Designing a nanobody against a DUF6292 domain-containing protein from Amycolatopsis

This site poses a mixed chemical problem. An exposed strand offers backbone hydrogen bonds amid leucine, valine and tyrosine side chains, while the surrounding loops carry both acids and arginines. A binder has to cover the greasy parts without leaving polar groups buried and unpaired.

The target is a DUF6292 domain-containing protein from Amycolatopsis, possibly just one domain of it: MDIDDSTPQWRRLCHYVSEVAVAVGVGPEACCCSPDTRANAYIAVEHRIPRYAERDVALLWDEENGWAVAVETGCGEDLLVLHYLDGEITPAPDVVADFLDSVVLSTPAATPHPIG

The starting nanobody is: QVQLQESGGGLVMTGGSLRLSCAVSGRTYDNDTIAWFRQAPGKEREFVSGMRWSDGSTYSADSVKDRFTISRDKTKNTVYLQMNSLKPEDTAVYYCAAYTLIGGTIYFDPEFYLYWGQGTQVTVSS

All structures and outcomes here are model predictions, so experiments might tell a different story. Numbering is sequential along each chain and follows no antibody scheme. Changes are always in the binder, and each variant is built on and compared with the best design so far.

1. p.Tyr29Arg + p.Leu101Ile. Tyr29 in CDR1 rests against target Asn65 and Tyr84, and Leu101 in CDR3 against target Asp78, Leu79 and Leu80. Predicted binding is weaker. Arg29 hydrogen-bonds to Asn65 and still meets Tyr84, while Ile101 keeps all its partners, so the contacts leave the drop unexplained.

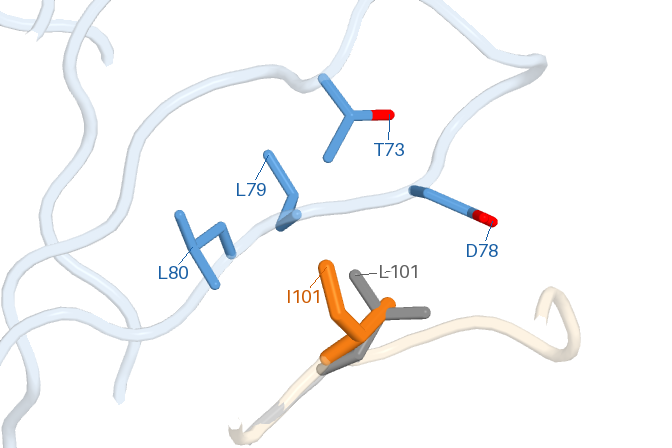
p.Leu101Ile beside target Asp78, Leu79 and Leu80, with the old side chain gray, the new one orange and target residues blue. The close-ups each come from a single predicted structure, whose polar contacts are dashed; the discussion ignores those that don't recur across predictions.

2. p.Tyr99Leu + p.Thr100Pro + p.Gly103Ile. In CDR3, Tyr99 lies on target Leu80, Thr100 pairs its backbone with target Val81, and Gly103 grazes target Asp78. The variant is predicted to destabilize the complex severely, leaving no reliable binding position. Proline lacks a backbone NH and could disrupt the strand pairing, though either other change may contribute.

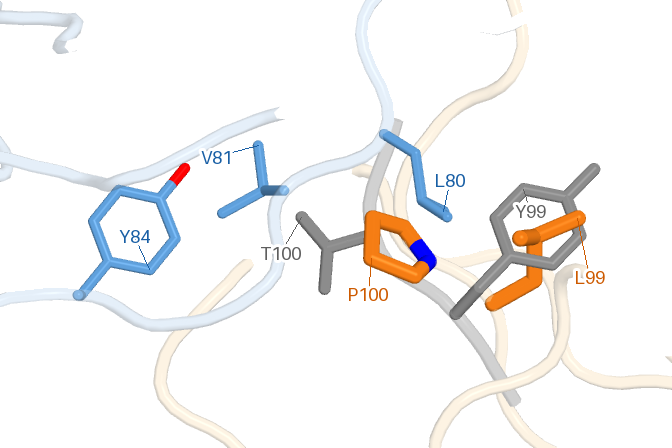
p.Thr100Pro and p.Tyr99Leu overlaid on the earlier pose, near target Leu80, Val81 and Tyr84.

3. p.Leu101Lys + p.Tyr113His + p.Tyr115Leu. Leu101 covers target residues 78 to 80, while Tyr113 and Tyr115, later in CDR3, only brush target Arg51 and Leu82, respectively. Predicted binding is much weaker. The nanobody cannot be placed with confidence; a charge against the target's leucines is one plausible cost.

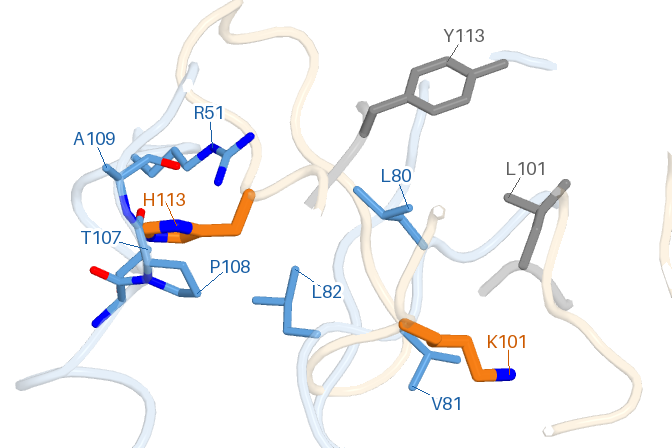
p.Leu101Lys and p.Tyr113His overlaid on the earlier pose, near target Arg51, Leu80 and Leu82.

4. p.Arg27Phe + p.Asn31Val + p.Leu101Thr. In CDR1, Arg27 forms a salt bridge with target Asp86 and Asn31 skims target Tyr84; Leu101 sits on the target strand. Together these changes are predicted to destabilize the complex greatly. Neither Phe27 nor Val31 finds a lasting partner, and Thr101 no longer reaches Asp78. Losing the charge pair and some nonpolar cover probably both matter.

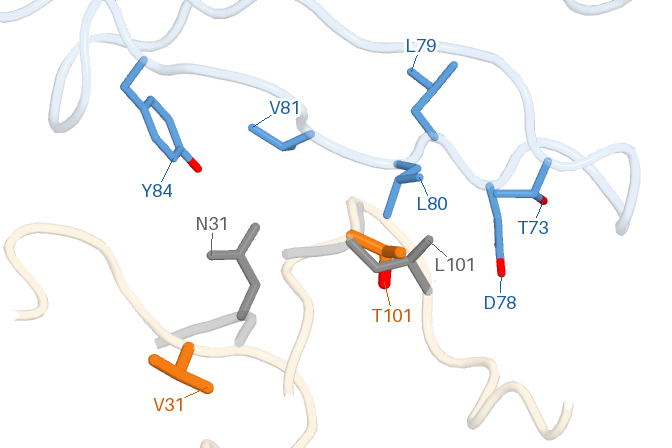
p.Leu101Thr and p.Asn31Val with target Asp78, Leu79, Leu80 and Tyr84.

5. p.Tyr107Asp + p.Glu111Arg + p.Leu114Tyr. In CDR3, Tyr107 hydrogen-bonds to target Thr73 and Asp78 and leans on Cys75. Glu111 pairs with target Arg55, and Leu114 contacts target Tyr52 and Leu82. Predicted binding is far weaker. Asp107 makes no stable contact and Arg111 forfeits the salt bridge, each likely bringing a charge near a like one. Any benefit from Tyr114 reaching target Thr107 is hidden.

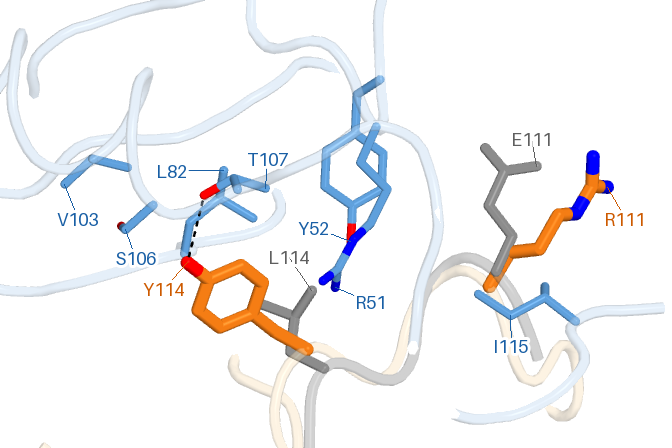
p.Leu114Tyr and p.Glu111Arg among target Arg51, Tyr52, Leu82 and Thr107.

6. p.Arg27Ser + p.Thr100Arg + p.Leu101Val. The old residues supply the salt bridge to target Asp86, the pairing with target Val81 and the cover over target residues 78 to 80. This combination is predicted to destabilize the complex. Val101 retains its neighbors, but Ser27 loses the bridge, and Arg100 keeps the backbone bond without packing against Val81. Those two losses are the likeliest explanation.

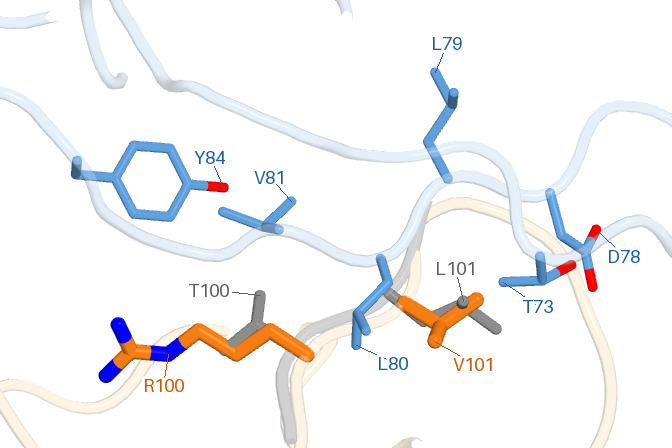
p.Leu101Val and p.Thr100Arg along target Asp78, Leu79, Leu80 and Val81.

7. p.Pro110Ser + p.Tyr113Arg. Pro110 in CDR3 has no consistent target contact, and Tyr113 only just meets target Arg51. Predicted binding is much weaker, and no dependable pose emerges. The sparse original contacts do not explain this; altered loop shape or repulsion from Arg51 are possibilities.

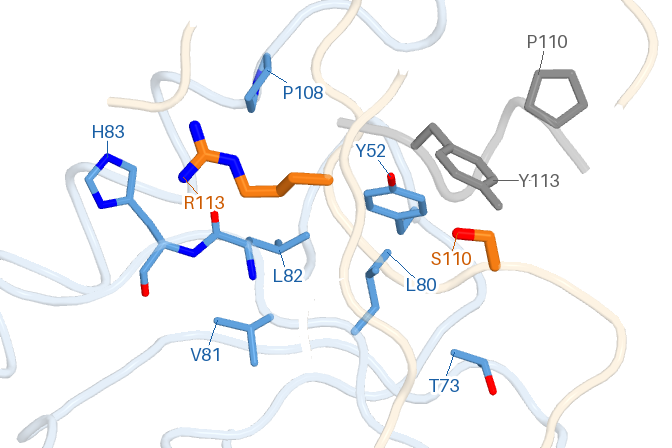
p.Tyr113Arg and p.Pro110Ser overlaid on the earlier pose, near target Tyr52, Leu80 and Leu82.

8. p.Thr100Phe + p.Tyr107Asn. Thr100 lies along target Val81, and Tyr107 engages target Thr73, Cys75 and Asp78. The pair is predicted to destabilize the complex sharply, with the binding position left uncertain. Asparagine is probably too short to replace the tyrosine, and the effect of Phe100 cannot be separated out.

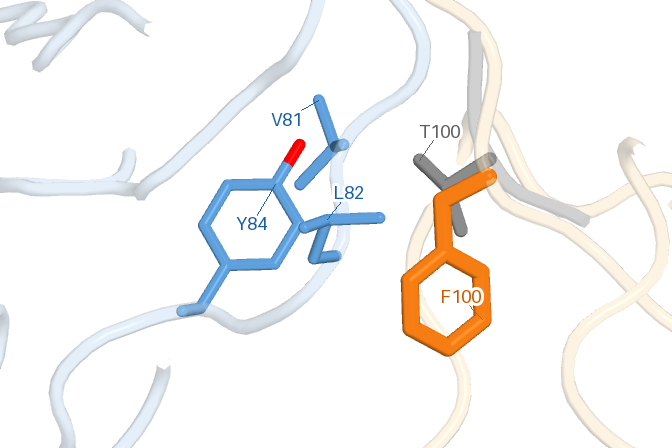
p.Thr100Phe beside target Val81, Leu82 and Tyr84.

9. p.Tyr29Arg + p.Gly103Phe. Tyr29 contacts target Asn65 and Tyr84, while Gly103 sits at the fringe of target Asp78. Here predicted binding is far weaker. Arg29 behaves as in variant 1, and Phe103 reaches target Glu77. However, binder Thr105 loses its bond to Asp78, and binder Glu111 its bridge to target Arg55, suggesting that bulk in place of glycine displaces CDR3.

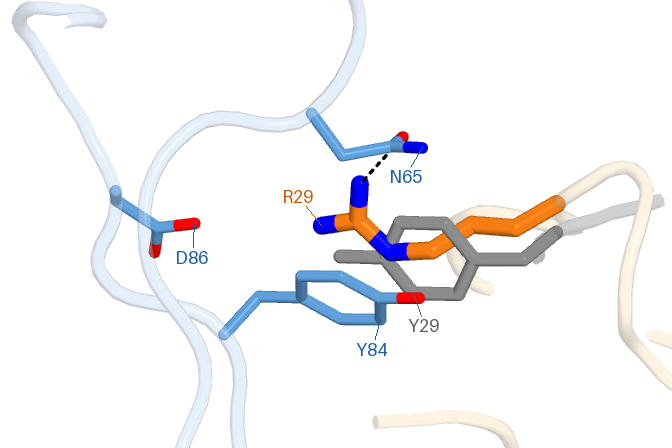
p.Tyr29Arg with target Asn65, Tyr84 and Asp86.

10. p.Leu101Phe + p.Tyr107His. Both old residues contact target Asp78, with Leu101 also on target Leu79 and Leu80, and Tyr107 on target Thr73 and Cys75. Predicted binding is much weaker, without a trustworthy pose. Histidine may fall short of tyrosine's hydrogen-bond partners, and phenylalanine may fit the leucine's space poorly.

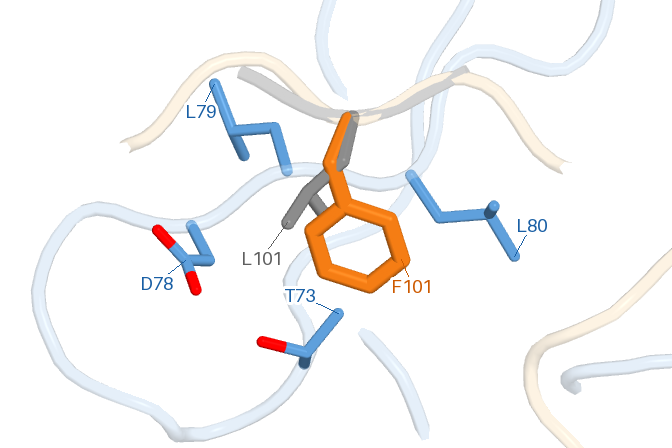
p.Leu101Phe near target Thr73, Asp78, Leu79 and Leu80.

11. p.Thr105Arg + p.Leu114Ile. Thr105 in CDR3 hydrogen-bonds to target Asp78, and Leu114 touches target Tyr52 and Leu82. Predicted binding is essentially unchanged. Arg105 forms a salt bridge with Asp78, and Ile114 swaps Leu82 for target Leu80. These look like even trades, and the starting nanobody remains the best design so far.

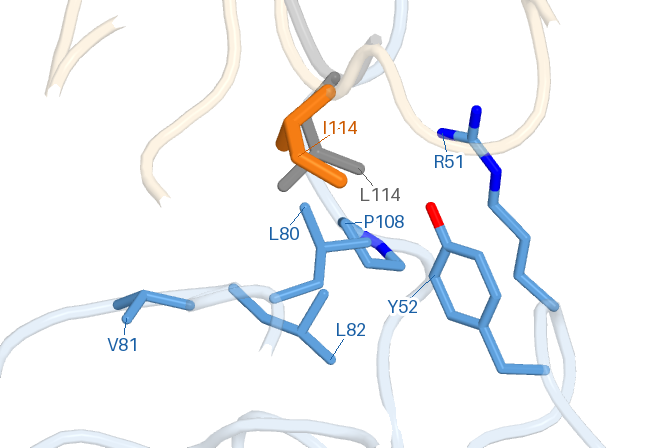
p.Leu114Ile among target Tyr52, Leu80 and Leu82.

12. p.Arg27Tyr + p.Gly104Val + p.Phe112Gly. Arg27 pairs with target Asp86; in CDR3, Gly104 grazes target Asp78 and Phe112 rests on target Arg55 and Thr73. The variant is predicted to destabilize the complex heavily. Its placement is unresolved, perhaps because it gives up a charge pair, a flexible glycine and an aromatic contact at once.

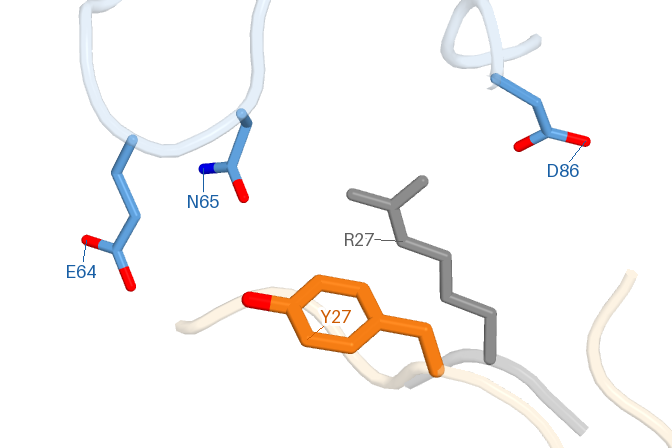
p.Arg27Tyr overlaid on the earlier pose, near target Glu64, Asn65 and Asp86.

13. p.Asn31Ile + p.Leu114Phe. Asn31 makes only glancing contact with target Tyr84, and Leu114 lies against target Tyr52 and Leu82. Predicted binding is stronger, making this the best design so far, and both changes are carried forward. Phe114 keeps both partners and adds target His83 and Thr107, whereas Ile31 has no lasting contact. Binder Gln1 picks up Tyr84 as binder Tyr29 lets go. The ring probably fills its space better, although neither change is tested alone.

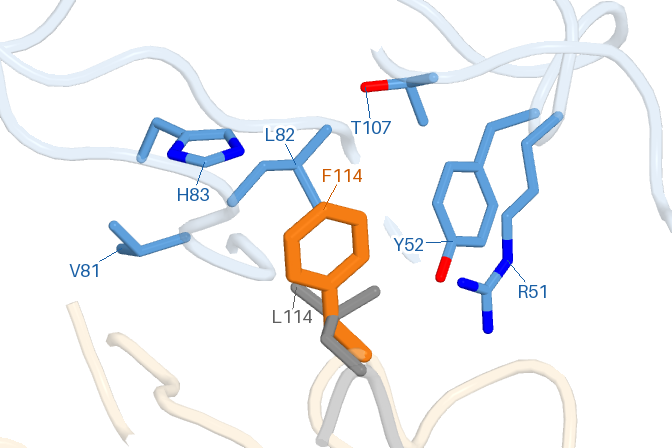
p.Leu114Phe surrounded by target Tyr52, Leu82, His83 and Thr107.

14. p.Glu111Asp + p.Tyr113Gln. Glu111 bridges to target Arg55 and contacts target Tyr52, while Tyr113 now makes a backbone hydrogen bond to target Arg51. Predicted binding is far weaker, and the pose becomes unreliable. Aspartate keeps the charge but may lack the reach, and the tyrosine ring may help support the loop.

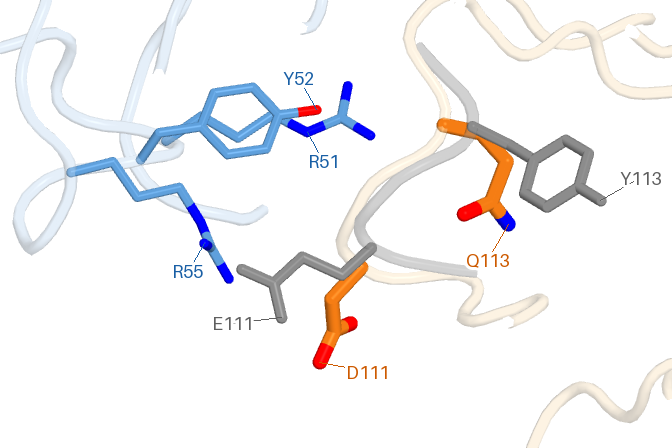
p.Glu111Asp and p.Tyr113Gln overlaid on the earlier pose, near target Arg51, Tyr52 and Arg55.

15. p.Asp30Lys + p.Thr100Leu + p.Pro110Gln. Asp30 in CDR1 now touches target Tyr84, Thr100 pairs with target Val81, and Pro110 brushes target Arg51. This set is predicted to stabilize the complex, and all three changes are kept. Lys30 hydrogen-bonds to target Asn65 while lying against Tyr84. Leu100 preserves the backbone pairing and extends to Tyr84, and Gln110 has no persistent partner. Better cover around Tyr84 is a reasonable explanation, but no single change can be credited.

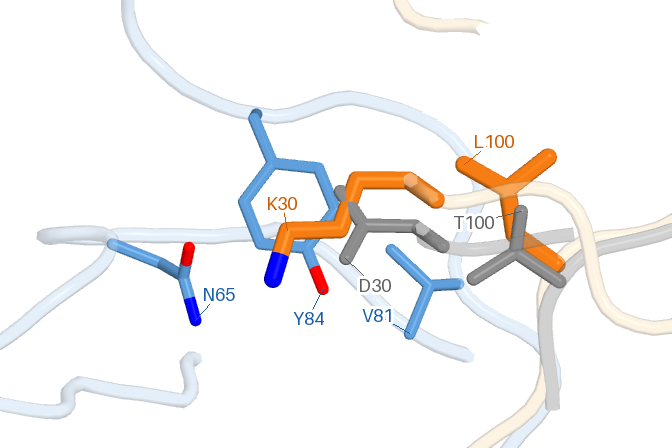
p.Thr100Leu and p.Asp30Lys with target Asn65, Val81 and Tyr84.

Variant 15 is the best overall, with a confidently modelled interface and much stronger predicted binding than the start. It carries p.Asp30Lys + p.Asn31Ile + p.Thr100Leu + p.Pro110Gln + p.Leu114Phe.

Final sequence: QVQLQESGGGLVMTGGSLRLSCAVSGRTYKIDTIAWFRQAPGKEREFVSGMRWSDGSTYSADSVKDRFTISRDKTKNTVYLQMNSLKPEDTAVYYCAAYLLIGGTIYFDQEFYFYWGQGTQVTVSS

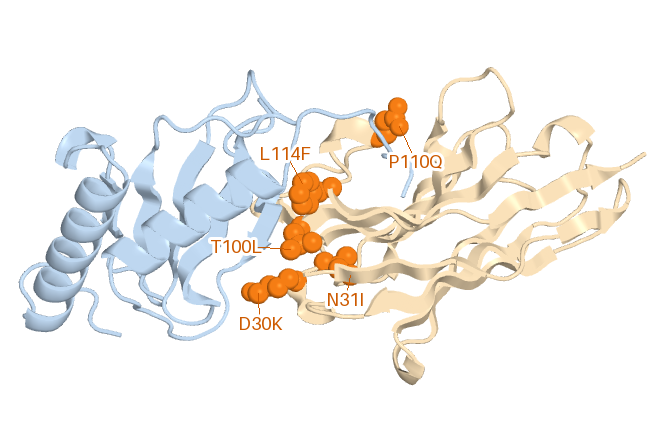
The whole final complex, with the target pale blue, the binder pale orange and side chains that differ from the start as orange spheres.

So what does this target want? The predictions favor a CDR3 whose backbone at positions 100 and 102 pairs with target Val81 and Leu79, with leucines at 100 and 101. They favor aromatic side chains around it: Tyr99 on target Leu80, Tyr107 bonding to target Thr73 and Asp78, Phe112 on target Arg55, and Phe114 between target Tyr52 and His83. At the edges they favor long charged side chains, with binder Arg27 meeting target Asp86, Glu111 meeting target Arg55, and Lys30 reaching target Asn65 and Tyr84.

They argue against proline in the paired strand, bulk at binder Gly103 or Gly104, shortening or reversing Glu111, and replacing Arg27, Leu101, Tyr107 or Tyr113. Since every variant combines changes, these preferences are inferences from patterns, firmest where several different replacements point the same way.